# Nanobody edits against a Bifidobacterium tail terminator

The target was a tail terminator protein from Bifidobacterium, or possibly one domain of it. The site comprised a helical face, a neighbouring strand and a loop residue. Nothing was measured: all structures and outcomes here came from a structure prediction model.

Target sequence: MALTLKGSWPAPLPIVIRWLADHDMKVLTEVPENLSDSLPVVVVSLAPGGSLDVGTYTSAPSLDVDVFAADHDSLDDLTCRLTAALSTLQGAGNQYGYVDSSTLTSFSEIADDDPTVLRCTATVTLSLRPQNINI

Starting nanobody (VHH): QVQLVESGGGLVQAGGSLRLSCAASGSIDNFLLLGWYRQAPGKERELVAAIMNKGKSTYYADSVKGRFTISRDNAKNTVYLQMNSLKPEDTAVYYCAAVPLGTLSPYWGQGTQVTVSS

Backbone model:
Amino acid sequence: MALTLKGSWPAPLPIVIRWLADHDMKVLTEVPENLSDSLPVVVVSLAPGGSLDVGTYTSAPSLDVDVFAADHDSLDDLTCRLTAALSTLQGAGNQYGYVDSSTLTSFSEIADDDPTVLRCTATVTLSLRPQNINI
Amino acid sequence: QVQLVESGGGLVQAGGSLRLSCAASGSIDNFLLLGWYRQAPGKERELVAAIMNKGKSTYYADSVKGRFTISRDNAKNTVYLQMNSLKPEDTAVYYCAAVPLGTLSPYWGQGTQVTVSS
């Protein structure tokens, strides 16, 4: 049975996971133990420092986005597709919620503990208002 | 504020080539991503090719890989899409997009029509 929550701030993580999955990306919420068997993959998680402004009825949650790949071609492909997909997540959404705007930091390549794995990271911040949510 | 103006579209026979240009009213050096989208009648706008800032990071849709090449000329503030071996299914309005760093609100061009006859 589908339920609707009226006038609630939607959860940001399901919105982004579904959005990226609908754009043909493998998306997880935590780094798997056998990461090398899961490449290429995007890992999305809640980041600290999100905000809720009750005075303007806006929520600005932040998410960490990590791209893991076995080679530069796969890293480049997934990073480009991720950036393009997020750039269209404005005035848009899915069954989990509608997003007013989004921001993304530039990607920074960081070392993974496994030297055969390439990793880039960025932070996405959404702007959300209360809305009817199907749960 | 950056304005983008596409040119180079037109009518071409299958197997032919076109080069699309996207002239920006300002510097393209600091955009996070520059891309070409297309929209055929009755279909959603789809990403065709993209190039990220400062990289060789490029993306091509499977339907165009090996036939299309995205490039940029920062001195002219222009992005190009070289389209070779064109097919009727490439018929669409092609849009240039520039995604700024920080905010992800793309700047869009007006679009240029590409029509490929059989």

Residues are numbered sequentially along each chain, without an antibody scheme. In the starting design, CDR2 met the charged end of the target helix (D76, D77, T79, C80, R81), and CDR1 covered its middle (C80, T83, A84). CDR3 reached target L86 and S87, loop residue Q90 and the strand S102 to L104. Each trial edited the incumbent, the best design so far, and was compared with it.

## Trial 1: S57->N/L104->E

S57->N/L104->E ranked far lower, and the variant could not be placed reliably. In the incumbent, binder S57 hydrogen-bonded to target D76, while binder L104 lay between the target's helix and strand. A charge probably suited that leucine-lined groove poorly, although the edits were not separated.

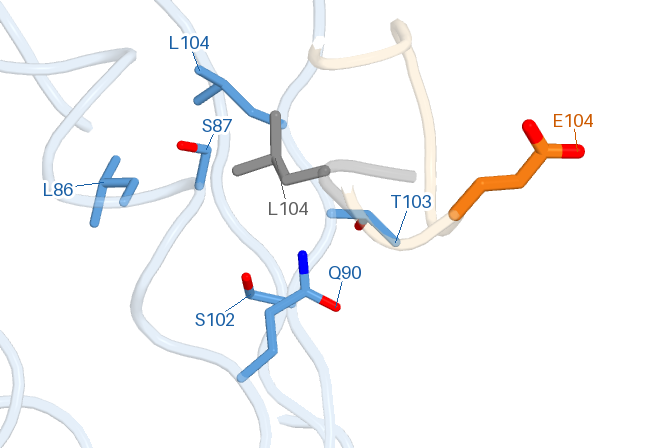
L104->E overlaid on the incumbent's pose near target L86, S87 and L104, with the old side chain gray, the new one orange and target residues blue. Each close-up shows one of several predicted models, with close polar atoms joined by dashes; the text counts only contacts that most of the models share.

## Trial 2: L32->Q/S57->G

L32->Q/S57->G was predicted to boost binding and was carried forward. In CDR1, Q32 rested against target T83 as leucine had. In CDR2, G57 gave up the hydrogen bond to target D76, while framework Y37 and L47 gained contacts around target A84 and T88. The nanobody may have settled differently on the helix, but neither edit could be credited alone.

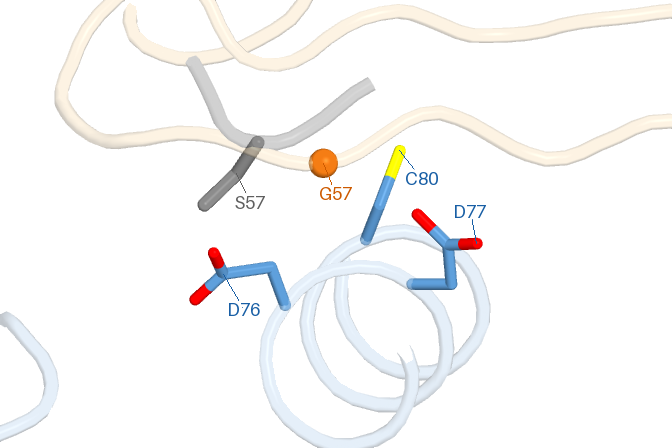
S57->G beside target D76, D77 and C80.

## Trial 3: Y59->D

Y59->D outperformed the incumbent in silico and was kept. Both side chains at this CDR2 position touched target R81, so the smaller, negative aspartate plausibly made a better neighbour for the arginine. Binder M52 also reached target T83, although Y37 and L47 lost contacts with target A84.

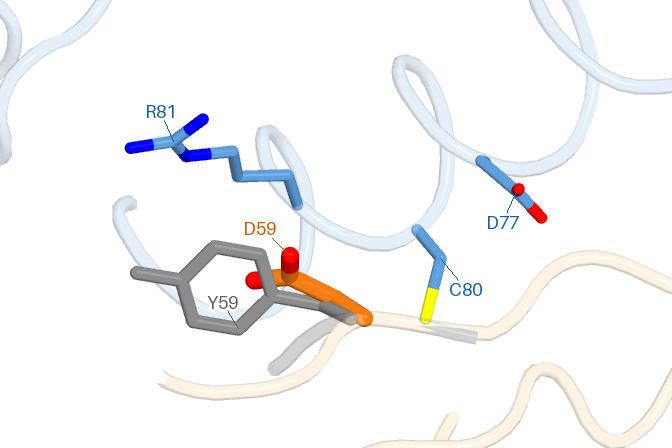
Y59->D beside target D77, C80 and R81.

## Trial 4: G57->N/L104->R

Predicted affinity decreased sharply with G57->N/L104->R, and no dependable pose emerged. Binder G57 had only grazed the helix, whereas binder L104 had nestled against target L86 and L104. A long, charged arginine there was a likely liability, though N57 may have contributed.

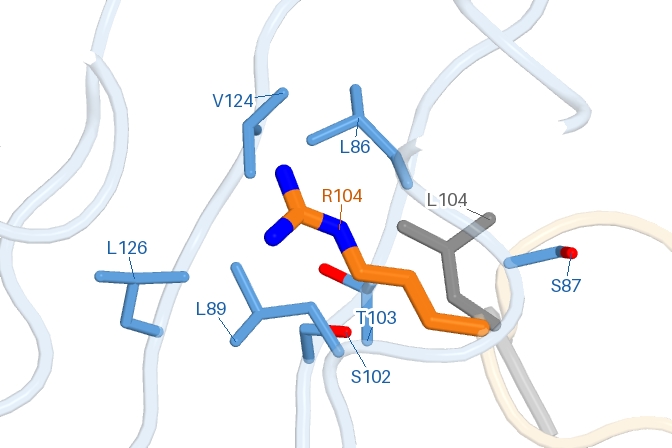
L104->R overlaid on the incumbent's pose near target L86, S87, L89 and S102.

## Trial 5: M52->Q/G102->L

M52->Q/G102->L underperformed badly in silico, leaving the binding geometry uncertain. Binder M52 had covered target C80 and T83, and binder G102 had made a backbone hydrogen bond with target L104. Added polarity against the helix or added bulk beside the strand could each explain the loss.

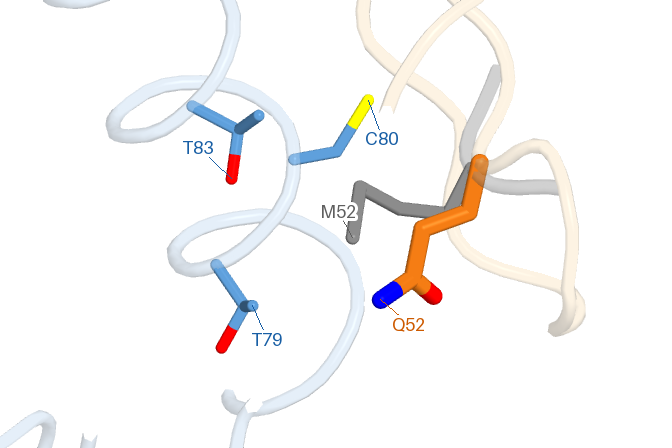
M52->Q overlaid on the incumbent's pose near target T79, C80 and T83.

## Trial 6: D59->S/L101->V

D59->S/L101->V ranked higher and became the incumbent. Binder S59 touched target C80 as well as R81, K56 met target D76, and the Y60 backbone hydrogen-bonded to target R81. Binder Q32 and M52 left target T83. CDR3 position 101 had no lasting contact before or after. The small serine may have let CDR2 fit more closely, but its effect was not isolated.

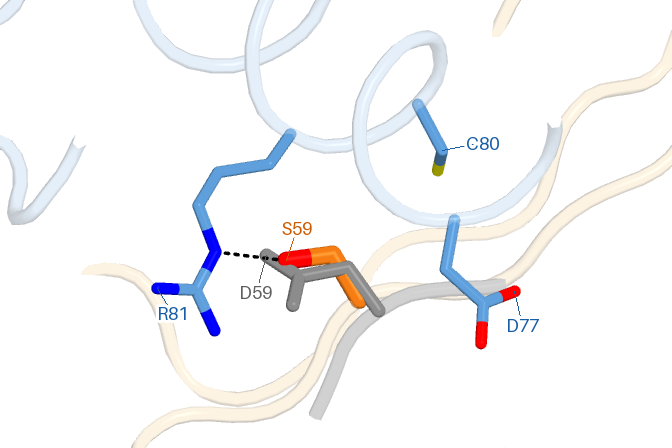
D59->S beside target D77, C80 and R81.

## Trial 7: L33->F

L33->F was predicted to diminish binding greatly, and the variant had no trustworthy pose. In CDR1, L33 had sat against target T83 and A84, where there was probably too little room for a rigid aromatic ring.

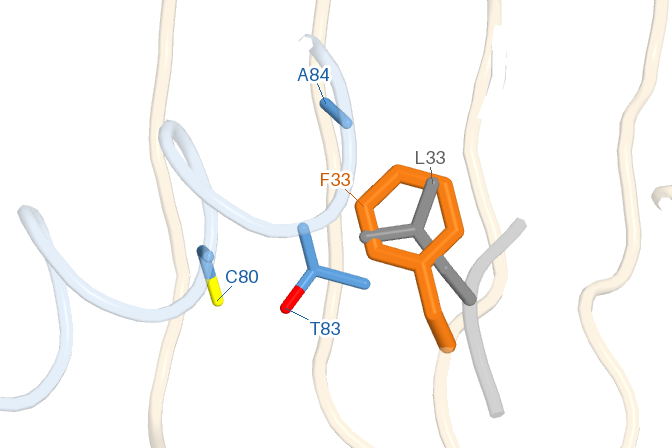
L33->F beside target C80, T83 and A84.

## Trial 8: T103->S

T103->S ranked lower. Binder T103 had only brushed target S102 and T103, and serine kept no stable contact. The backbone hydrogen bond between binder G102 and target L104 also disappeared, suggesting that the branched threonine helped hold CDR3 in shape for strand pairing.

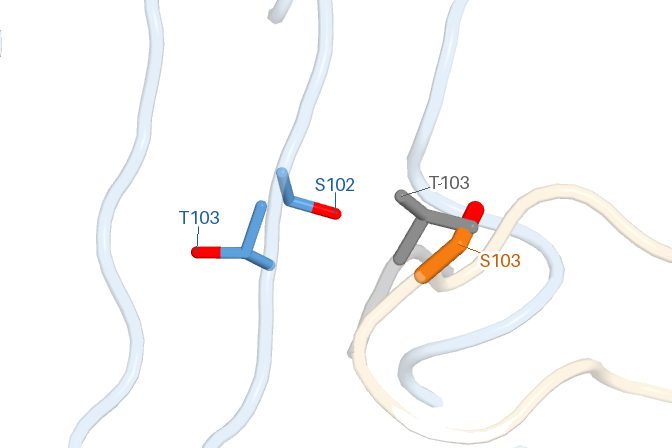
Binder T103->S beside target S102 and T103.

## Trial 9: K56->E/L104->Y

K56->E/L104->Y was predicted to be very harmful, and the complex could not be modelled with confidence. Binder K56 had lain against target D76, which could repel glutamate. Tyrosine may also have been too large for the groove that binder L104 had filled.

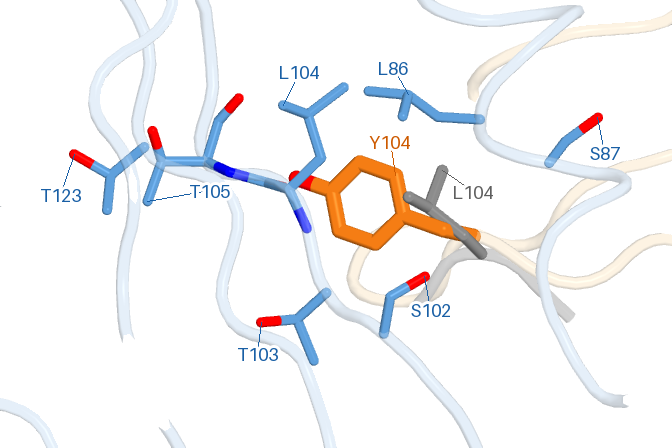
L104->Y overlaid on the incumbent's pose near target L86, S87 and S102 to T105.

## Trial 10: S59->Y

Restoring the starting tyrosine with S59->Y sharply decreased predicted affinity. Y59 touched target R81 but not C80, binder K56 left target D76, and the Y60 backbone lost its bond to target R81. Consistent with trial 3, the ring seemed to hinder the fit of CDR2 on the helix.

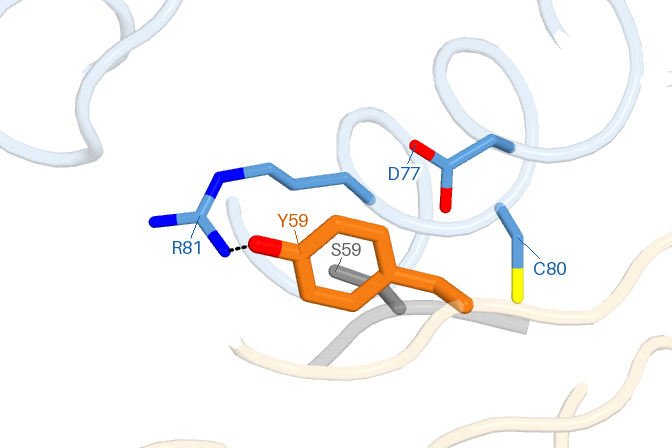
S59->Y beside target D77, C80 and R81.

## Trial 11: V99->Q

V99->Q ranked far lower. This CDR3 position still touched target S87, but binder Y37 left target T88, and the backbone hydrogen bonds of binder Y60 and G102 were lost. The longer, polar side chain may have shifted the nanobody across the whole site.

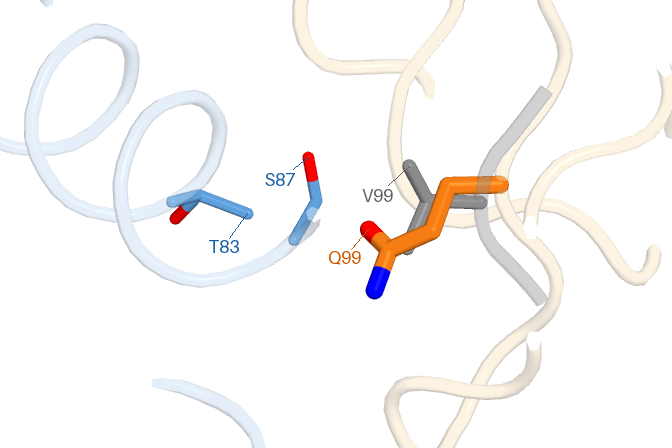
V99->Q beside target T83 and S87.

## Trial 12: S59->Y/T103->S

Together, S59->Y/T103->S underperformed by a wide margin in silico. The losses seen with each single edit recurred: binder K56 left target D76, Y60 lost its bond to target R81, and G102 unpaired from target L104. Neither edit appeared to compensate for the other.

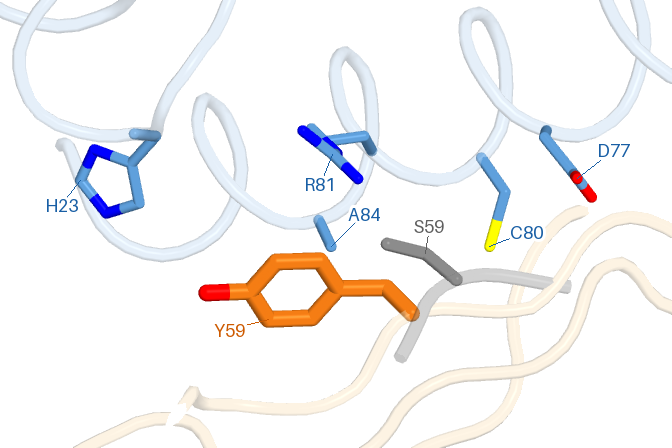
S59->Y among target H23, D77, C80, R81 and A84.

## Trial 13: A50->L

A50->L was predicted to diminish binding strongly. Alanine at this CDR2 position had scarcely reached target C80 and A84, whereas leucine pressed against both. Other contacts formed too, but binder Y37, K56 and T58 lost theirs with target T88, D76 and D77, respectively. The extra bulk probably gained local packing at the expense of the surrounding fit.

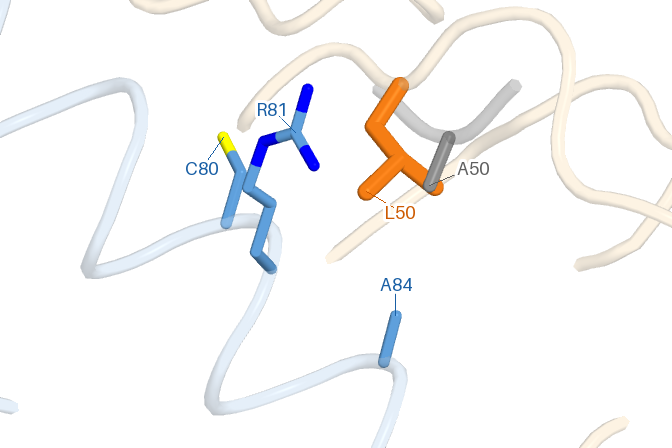
A50->L beside target C80, R81 and A84.

## Trial 14: L104->I

Predicted affinity decreased with L104->I. Isoleucine touched the same helix and strand residues as leucine, but the backbone hydrogen bond to target S102 was lost, as was the contact of binder K56 with target D76. Branching nearer the backbone may have disturbed strand pairing despite similar hydrophobicity.

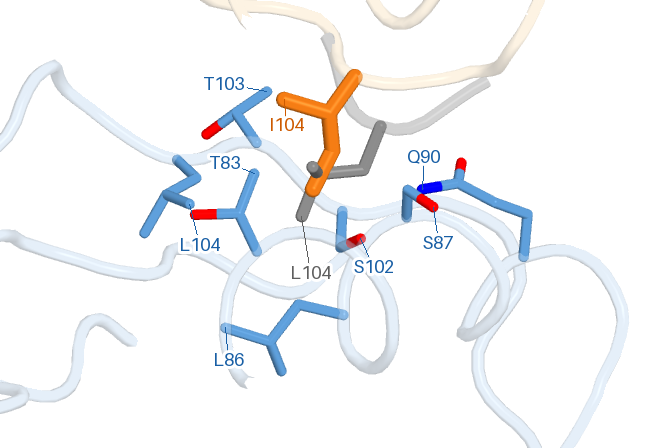
Binder L104->I among target L86, S87 and S102 to L104.

## Trial 15: L33->Q/T58->D

L33->Q/T58->D ranked far below the incumbent. Binder Q33 added hydrogen bonds to the backbone of target C80 and A84, while D58 lost the backbone bond that T58 had made to target D77. Burying a polar amide or placing an acid near target D77 could have outweighed the new bonds.

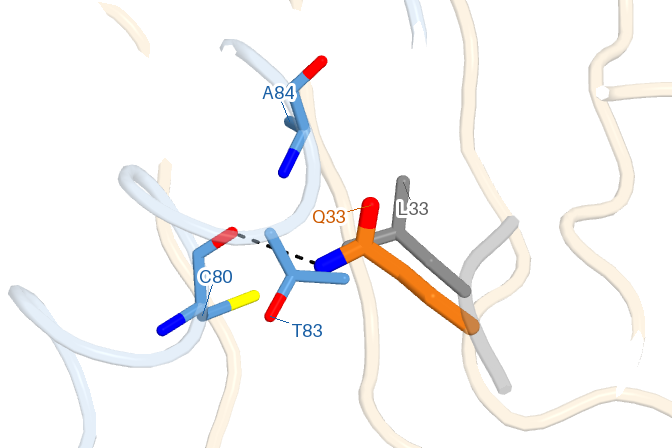
L33->Q beside target C80, T83 and A84.

## Trial 16: K56->G

K56->G was predicted to be harmful. The contact with target D76 vanished, and binder T58 and S59 lost contacts with target D77 and R81, respectively. Lysine probably complemented this acidic end of the helix, and glycine may also have loosened CDR2.

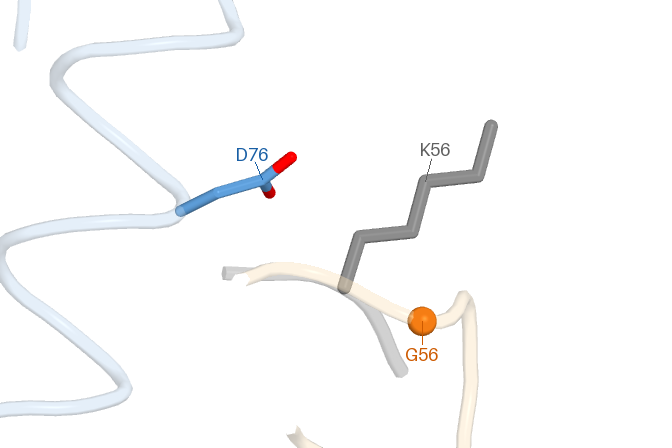
K56->G beside target D76.

## Trial 17: L33->F/S59->Y

L33->F/S59->Y underperformed severely in silico and gave no reliable pose. Binder L33 had contacted target T83 and A84, and S59 had contacted target C80 and R81. Each aromatic edit had already ranked far lower alone, so crowding along the helix was again plausible.

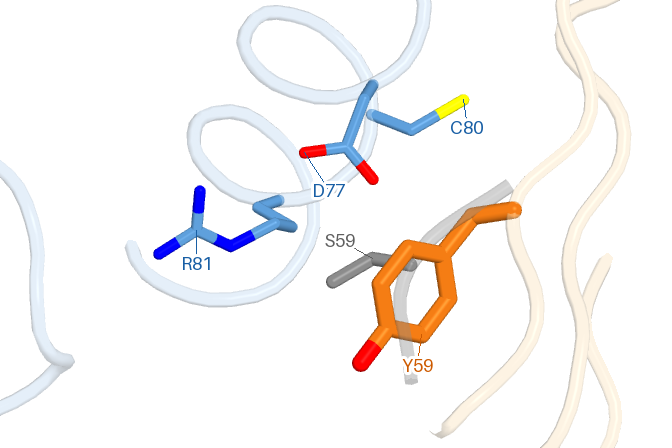
S59->Y beside target D77, C80 and R81.

## The final design and what the target wants

The best design came from trial 6 and carried L32->Q/S57->G/Y59->S/L101->V. It ranked far higher than the start, and its interface was predicted with confidence.

Final nanobody: QVQLVESGGGLVQAGGSLRLSCAASGSIDNFQLLGWYRQAPGKERELVAAIMNKGKGTSYADSVKGRFTISRDNAKNTVYLQMNSLKPEDTAVYYCAAVPVGTLSPYWGQGTQVTVSS

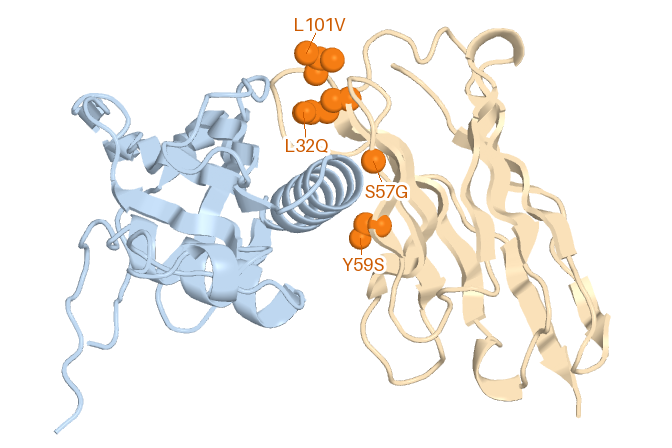
The final complex, with the target pale blue, the binder pale orange and side chains that differ from the start as orange spheres.

The predictions favored a binder that held the helix and strand together. In CDR3, they favored leucine at 104 in the groove beside target L86, with the G102 and L104 backbones paired to the target strand and threonine between them. Compact V99 and P106 covered target S87, and binder S105 hydrogen-bonded to target Q90.

Along the helix, they favored leucine at binder 33, small side chains at 50 and 59, and lysine at 56 facing target D76. Binder Y37, L47 and M52, with the T58 and Y60 backbones, completed this surface. Q32, G57 and V101 were supported only as parts of paired edits.

The predictions disfavored added bulk at binder 33, 50 and 59, glutamine at 99, glycine at 56, and even the conservative changes to serine at 103 and isoleucine at 104. Charged or aromatic residues at 104 also looked best avoided, though each was tried only alongside another edit. Preserving the overall fit and backbone hydrogen bonds generally appeared to matter more than adding local contacts.